# Side-chain swaps in an antibody Fv against an archaeal ArsR family transcriptional regulator

Target sequence: MKESYVMKFDSRDMQVVEILRSLGVPRKVSNMLAYLANVEEATSRDIERGSDLRQPEVSIALRTLRKHNWIEESVRRNDGTGRPVKVYRLKASIDEILKYYEEEKLKEANRAMERIQKLRALLSQSESS

Starting Fv: VH: QVQLQQSGPRLVRPSQTLSLTCAISGDSLTKRDIYWSWIRQSPSRGLEWLGRTNTDDPEQNYYAVSVKSRITVNPDTSRNQFTLQLNSVTPEDTALYYCARGAFTDSGGIRFSYWGQGTLVTVSS VL: QSALTQPASVSGSPGQSITISCTGTSSDIGRYDGVSWYQQHPDKAPKVLLYDVSTRPSGVSSRFSGSKSGNTASLTISGLQAEDQADYHCSSDADNNQVVFGGGTKLTVL

The predicted pose of the binder on its target:
């Protein structure tokens, strides 16, 4: 687990992002998941700097993670000189997130198989008449 | 219905601090994904975005490069309002000042759907 | 950040179509799809016409349409009407979490 501060993606992080994107996960969400999997917690500025996202993209990706109930937020007080800051962390385990995408791919595969069986039935029906 | 009501002085002397207040009704200042903003308008420069604040996530506060050294946008949650402070003003700061409620869009842009009535501030000796 | 470049004025006759351009750079319009257009009548605050290049808010006439190519965004107003006479402003996201506006275009309906 890398420390909770601004960091650059290494080659493994980039592979995670590339695989997520190949599964149809939007870039904003892929980058955020890859970053948050490496830290215990982060501010939105930490995420911006560490995941190659602009603040609007960070905000949109956080909204997506909230919809899935995958993220937890809390408030961290500065030592009395500034306003409190919002801190984010993954609430869901990586396995829970991967199970979601696995289920989505199984549904897609099942729909494809159903279409194949329907086509087979139609072509056999035509041939036998 | 969301309404933004501005108040503040209309004449400021050079080198002084310009202060304007934007009071919000029909909405809360502390709201996720809402960016309370100041935008000014002059004949020579048109509309000019000055900065924004979000009380839910202060890490998303940003200011225009042109005024960054002189500007502060302060939320006041107890009064459901936010203020603009612009230090060391010059006649070039003469403009019609608007407060506005912005929201990020699906493409990551910002859309300003609610505006205050505008305050014409003159900076003159 | 440099302001986006718009023509100072455009004109058209009722029923015609006109296009207002908004030119930026690769650090704003060329990179980001957060282009918005605002209509402003005299003594009124701006009103959003389009956002995200081409998306119309509810209540905005389909006569207003938008596009972008490279570093230039365009607002097209078809079937010009007298009430379209106003100032038109474009805006874009820019690098470093900036928002930039164009200088504005005065549309005159002849």
């Amino acid at each position: 687990m890398k420390e909770s501060y601004v960091m650059k993606f290494d080659s493994r992080d980039m592979q995670v992002v590339e695989i997520l994107r190949s599964l149809g996960v939007p870039r904003k969400v892929s980058n955020m998941l890859a970053y948050l999997a490496n830290v215990e917690e982060a501010t939105s500025r930490d995420i911006e700097r560490g995941s190659d996202l602009r603040q609007p993209e960070v905000s949109i990706a956080l909204r997506t993670l909230r919809k899935h109930n995958w993220i937890e937020e809390s408030v961290r007080r500065n030592d009395g000189t500034g306003r409190p800051v919002k801190v984010y962390r993954l609430k869901a385990s990586i396995d829970e997130i991967l199970k979601y995408y696995e289920e989505e791919k199984l549904k897609e595969a099942n729909r494809a198989m159903e279409r194949i069986q329907k086509l087979r039935a139609l072509l056999s029906q035509s041939e036998s008449s | 219905q969301v309404q933004l009501q501005q108040s503040g002085p209309r004449l400021v002397r050079p080198s002084q601090t310009l202060s304007l207040t934007c009071a919000i009704s029909g909405d809360s200042l502390t709201k996720r994904d809402i960016y309370w903003s100041w935008i000014r308008q002059s004949p020579s420069r048109g509309l000019e975005w000055l900065g924004r604040t979000n009380t839910d996530d202060p890490e998303q506060n940003y200011y225009a490069v042109s005024v960054k050294s002189r500007i502060t946008v302060n939320p006041d949650t107890s009064r459901n309002q936010f203020t603009l402070q612009l230090n060391s003003v010059t006649p070039e700061d003469t403009a019609l000042y608007y407060c506005a409620r912005g929201a990020f869009t699906d493409s990551g842009g910002i859309r300003f759907s609610y505006w205050g009535q505008g305050t014409l501030v003159t900076v003159s000796s | 950040q440099s302001a986006l470049t718009q023509p100072a004025s455009v004109s058209g006759s009722p029923g015609q179509s006109i296009t207002i351009s908004c030119t930026g750079t690769s650090s704003d319009i060329g990179r980001y799809d957060g282009v918005s257009w605002y209509q402003q009548h005299p003594d009124k605050a701006p009103k959003v016409l389009l956002y995200d290049v081409s998306t119309r808010p509810s209540g905005v006439s389909s006569r207003f349409s938008g596009s972008k190519s490279g570093n230039t965004a365009s607002l097209t107003i078809s079937g010009l009407q007298a009430e379209d006479q106003a100032d038109y402003h474009c805006s874009s996201d820019a690098d470093n979490n900036q928002v930039v506006f164009g200088g504005g275009t005065k549309l005159t309906v002849l």

The target site spans helices (Lys28, Ser44, Arg45, Glu48, Gln55, Pro56, Ser59, Ile60, Arg63, Arg66), strands (Glu73, Val85, Lys86, Tyr88) and loops (Arg54, Arg83, Pro84).

Antibody residues are marked VH or VL, and unmarked residues belong to the target. Numbering is sequential along each chain. Each mutant is compared with the parent sequence, the best design so far. All structures and binding effects here are computed, not measured.

## VH G108Y

VH Gly108 in CDR-H3 grazes Arg54, Pro56 and Ile60. What does tyrosine do here?

Result: The swap is predicted to impair binding severely. No reliable bound structure emerges, but the ring probably needs more room than this spot offers.

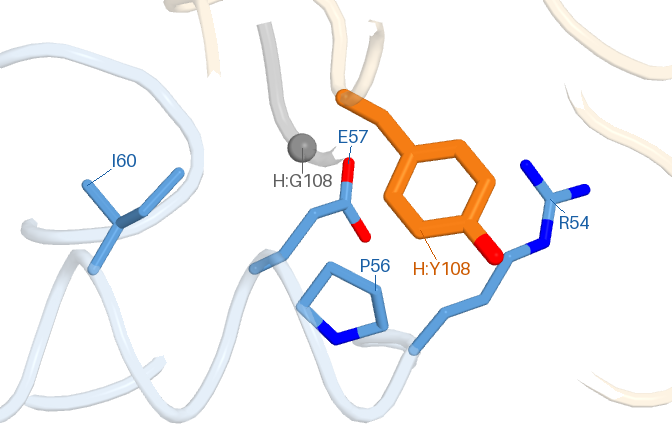
VH G108Y near target Arg54, Pro56 and Ile60, with the old residue gray, the new one orange and the target blue. The close-ups each come from a single predicted structure, whose polar contacts are dashed; a bond that most other predictions lack is treated as absent in the text.

## VH G108R

What if the same glycine, beside Arg54, Pro56 and Ile60, becomes arginine?

Result: Arginine is also predicted to impair binding greatly, leaving the complex uncertain. Crowding would explain both swaps, and repulsion from Arg54 may add to it here.

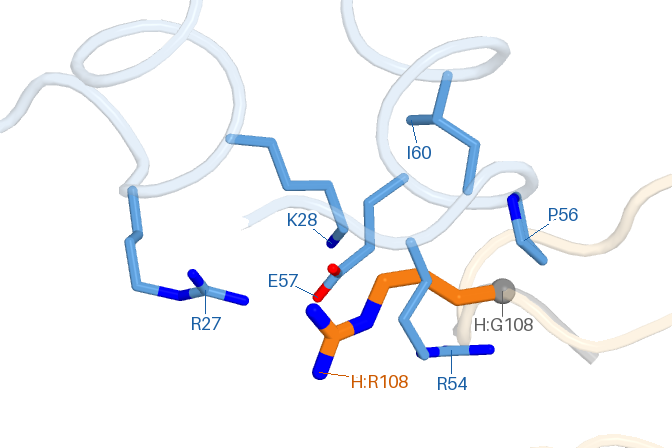
VH G108R overlaid on the parent structure, near target Lys28, Arg54 and Pro56.

## VH D33F + I34F

In CDR-H1, VH Asp33 hydrogen-bonds to Ser59 and forms a salt bridge with Arg63, while VH Ile34 has no lasting target contact. How do two phenylalanines fare?

Result: Predicted binding is badly impaired, with no dependable placement of the Fv. Losing the salt bridge is a plausible cause, though the second swap could also disturb the loop.

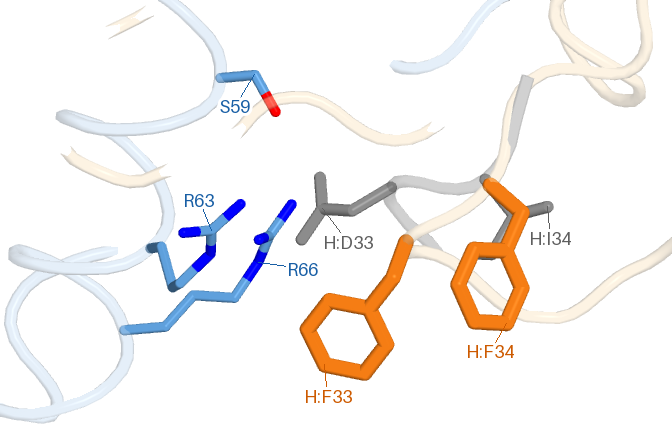
VH D33F + I34F overlaid on the parent structure, near target Ser59, Arg63 and Arg66.

## VH Y35F

VH Tyr35 in CDR-H1 hydrogen-bonds to Ser59. What follows when phenylalanine removes its hydroxyl?

Result: This is predicted to impair binding, and the new contacts are uncertain. Since the ring stays, the hydroxyl appears useful in this parent sequence.

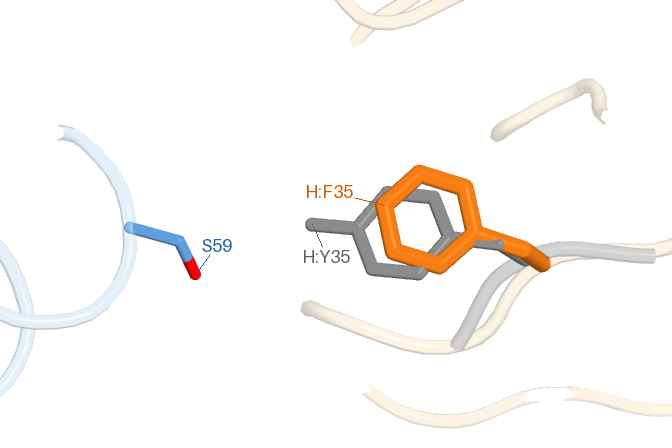
VH Y35F beside target Ser59.

## VH R52K + G108I

VH Arg52 in CDR-H2 brushes Gln55, and VH Gly108 lies by Arg54, Pro56 and Ile60. What do lysine and isoleucine do?

Result: Together they are predicted to impair binding sharply, yielding no trustworthy complex. Bulk at VH position 108 is again the suspect, although the lysine's share is unknown.

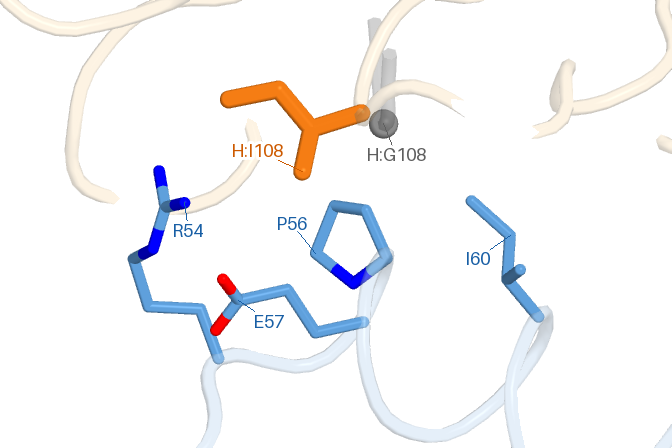
VH G108I near target Arg54, Pro56 and Ile60.

## VH R32D

VH Arg32 in CDR-H1 forms a salt bridge with Glu73 and rests against the like-charged Arg66. How does reversing its charge play out?

Result: The reversal is predicted to impair binding, and the bound arrangement is unresolved. Aspartate might suit Arg66, but it probably sacrifices both the long side chain's packing and the attraction to Glu73.

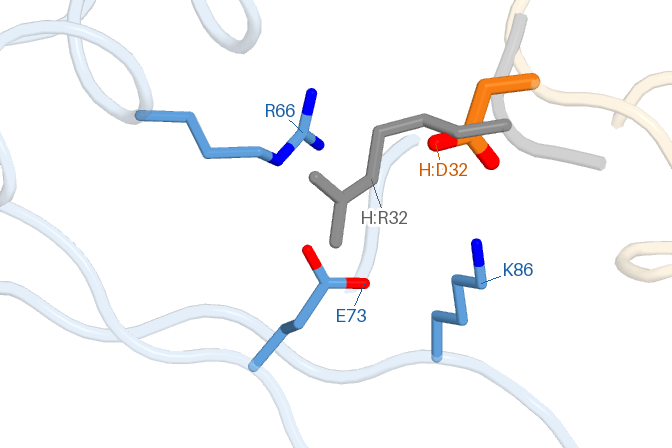
VH R32D near target Arg66, Glu73 and Lys86.

## VH E59K

VH Glu59 in CDR-H2 lies against Thr43, Arg45 and Val85, holding Arg45 by a salt bridge and a backbone hydrogen bond. What happens with lysine?

Result: Binding is predicted to be heavily impaired. There is no convincing structure to inspect, but a positive charge beside Arg45 is likely repulsive.

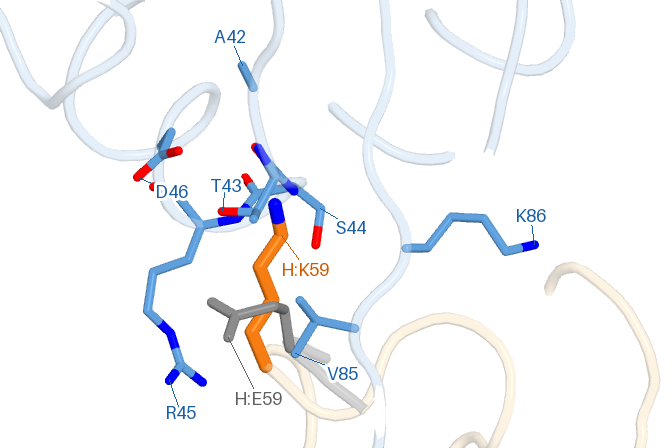
VH E59K overlaid on the parent structure, near target Thr43, Arg45 and Val85.

## VL D93Y

VL Asp93 in CDR-L3 forms a salt bridge with Arg54. What comes of trading it for tyrosine?

Result: The swap is predicted to improve binding and joins the parent sequence. VL Tyr93 hydrogen-bonds to Arg54 through its backbone and leans on Pro56, where ring packing may outweigh the lost charge pair. VH Tyr62 gains a hydrogen bond and packing with Arg45, and VH Phe104 meets Gln55. VH Tyr35 loses its bond to Ser59, which therefore seems dispensable here.

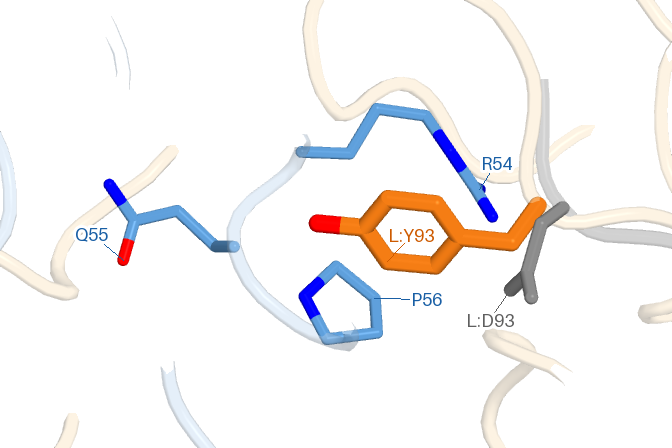
VL D93Y beside target Arg54, Gln55 and Pro56.

## VH Y35T + D56K

VH Tyr35 now only skims Ser59. VH Asp56 in CDR-H2 forms a salt bridge with Lys86 but sits near the like-charged Glu73. How do threonine and lysine compare?

Result: The pair is predicted to impair binding. Neither new residue holds a target contact, so lysine does not pair with Glu73. CDR-H2 gains some contacts, including a salt bridge from VH Asp57 to Arg66, but loses others with Ser44, Arg45 and Arg83. These losses may outweigh the gains, though neither swap is tested alone.

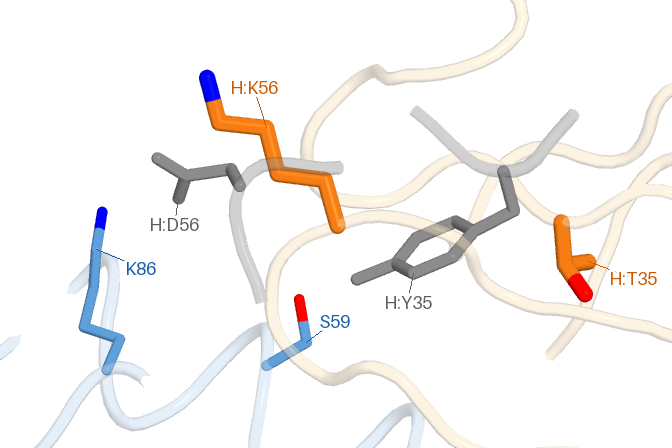
VH Y35T + D56K with target Ser59 and Lys86.

## VH N61G + F104D + D106F + G109R

The backbone of VH Asn61 hydrogen-bonds to Arg45. In CDR-H3, VH Phe104 covers Gln55, Pro56 and Ser59, VH Asp106 grazes Lys28, Ile60 and Arg63, and VH Gly109 brushes Pro56. What does replacing all four do?

Result: Predicted binding is greatly impaired, and the Fv finds no clear position. Putting a charge where an aromatic ring meets Pro56 may be costly, but any of the swaps could contribute.

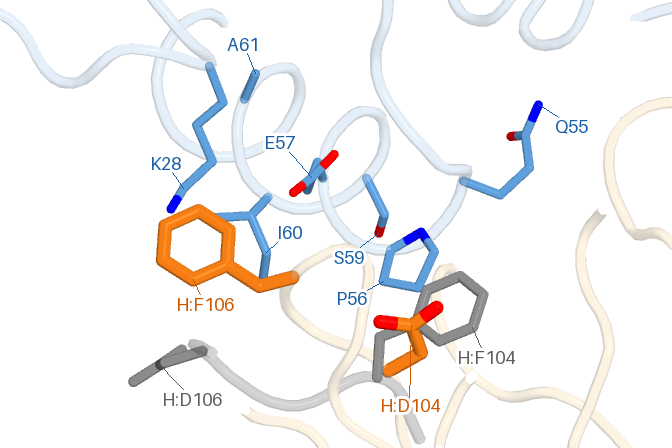
VH F104D + D106F overlaid on the parent structure, near target Lys28, Gln55, Pro56 and Ser59.

## VH D56Y + P58S

VH Asp56 pairs with Lys86 close to Glu73, and VH Pro58 in the same loop rests on Arg83. What do tyrosine and serine bring?

Result: This mutant is predicted to improve binding and becomes the parent sequence. VH Tyr56 hydrogen-bonds to Glu73 and lies along Lys86, plausibly relieving repulsion while adding packing. VH Ser58 keeps the Arg83 contact and hydrogen-bonds to the Pro84 backbone. Elsewhere, bonds form to Thr43 and the Lys86 backbone, while VH Asp33 loses its bond to Ser59. Either swap or both could be responsible.

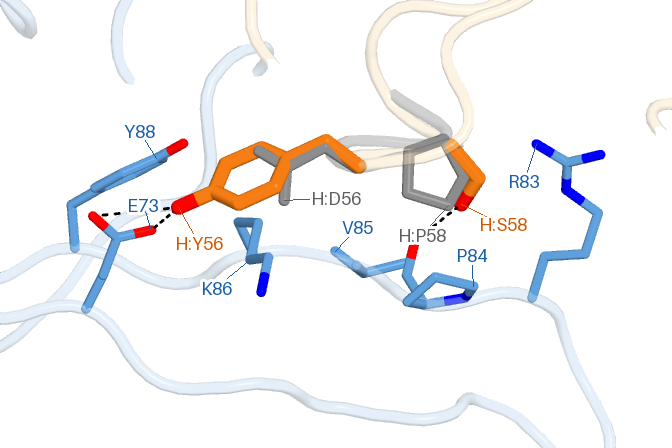
VH D56Y + P58S among target Glu73, Arg83, Pro84 and Lys86.

## VH S58G + S107I

VH Ser58 contacts Arg83 and hydrogen-bonds to Pro84, while VH Ser107 in CDR-H3 just reaches Arg54. What is the effect of glycine and isoleucine?

Result: These swaps are predicted to impair binding. VH Gly58 only skims Pro84 and Val85, and VH Ile107 still makes little contact with Arg54. VH Asp57 loses its Ser44 bond and Lys86 packing, although a few contacts form too. A more flexible CDR-H2 may be the cause, but the isoleucine cannot be excluded.

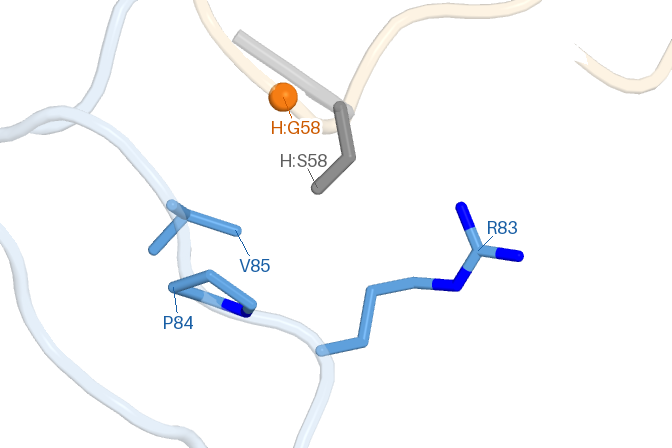
VH S58G beside target Arg83, Pro84 and Val85.

## VH Q60T + VH T105L + VL Y32T + VL N97L

VH Gln60 hydrogen-bonds to Gln55, VH Thr105 brushes Ile60, and VL Tyr32 lies against Arg54. VL Asn97 hydrogen-bonds to Glu48 and the Gln55 backbone. How does this combination fare?

Result: It is predicted to impair binding severely, with no credible complex. Leucine cannot reproduce the side-chain hydrogen bonds of VL Asn97, which is one possible explanation among several.

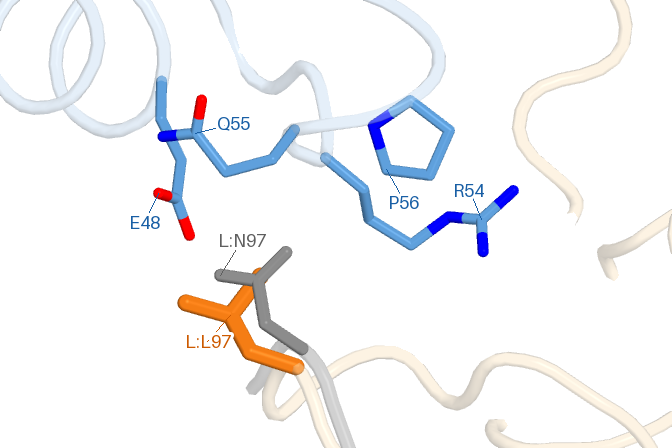
VL N97L overlaid on the parent structure, near target Glu48, Arg54 and Gln55.

## VH T55A + S58P + E59A + Q60G

Within CDR-H2, VH Thr55 grazes Pro84, VH Ser58 engages Arg83 and Pro84, VH Glu59 contacts Thr43, Arg45 and Val85, and VH Gln60 bonds to Gln55. What happens without these polar side chains?

Result: Binding is predicted to improve, and all four swaps are kept. The backbones of VH Ala55, VH Ala59 and VH Gly60 hydrogen-bond to Arg83, Arg45 and Gln55, respectively. VH Pro58 nestles against Arg83, Pro84 and Val85. VH Arg52 gains a bond to Gln55, while VH Asp57 loses one to Ser44. Smaller side chains may let the loop fit more closely, though no single swap can be credited.

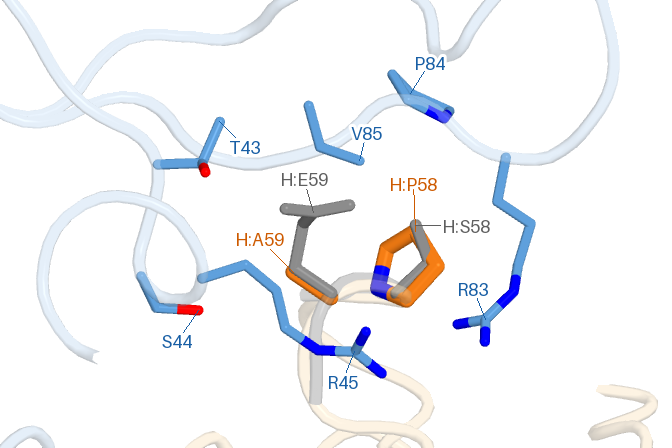
VH S58P + E59A near target Thr43, Arg45, Arg83 and Val85.

## What the predictions favor

The best design carries VH T55A + D56Y + E59A + Q60G and VL D93Y, with VH position 58 back at its original proline. Together these swaps are predicted to improve binding greatly over the start.

Best design: VH: QVQLQQSGPRLVRPSQTLSLTCAISGDSLTKRDIYWSWIRQSPSRGLEWLGRTNAYDPAGNYYAVSVKSRITVNPDTSRNQFTLQLNSVTPEDTALYYCARGAFTDSGGIRFSYWGQGTLVTVSS VL: QSALTQPASVSGSPGQSITISCTGTSSDIGRYDGVSWYQQHPDKAPKVLLYDVSTRPSGVSSRFSGSKSGNTASLTISGLQAEDQADYHCSSYADNNQVVFGGGTKLTVL

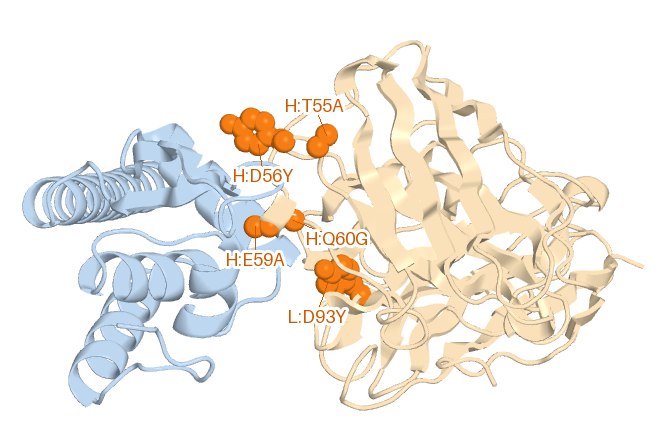
The whole final complex, with the target pale blue, the Fv pale orange and side chains that differ from the start as orange spheres.

The predictions favor aromatic packing around Arg54, Gln55 and Pro56, supplied by VL Tyr32, VL Tyr93, VH Phe104 and framework VH Tyr62. Of these, only VL Tyr93 is tested by a single swap. Nearby, VH Tyr62 and VL Asn97 offer hydrogen bonds to Glu48.

In CDR-H1, the favored residues complement target charges, with VH Arg32 facing Glu73 and VH Asp33 facing Arg63. In CDR-H2, grouped swaps support tyrosine at VH 56 between Glu73 and Lys86, proline or serine at VH 58, and small residues at VH 55, 59 and 60 that bond through their backbones.

The predictions argue against bulky replacements for VH Gly108, whose backbone bonds to Arg54 in the best design. They also disfavor a positive charge at VH 59, a negative one at VH 32 and, at least in the starting design, removing the hydroxyl of VH Tyr35. Although the site is rich in arginine, an acidic partner is not always preferred: close packing and backbone hydrogen bonds can take a salt bridge's place.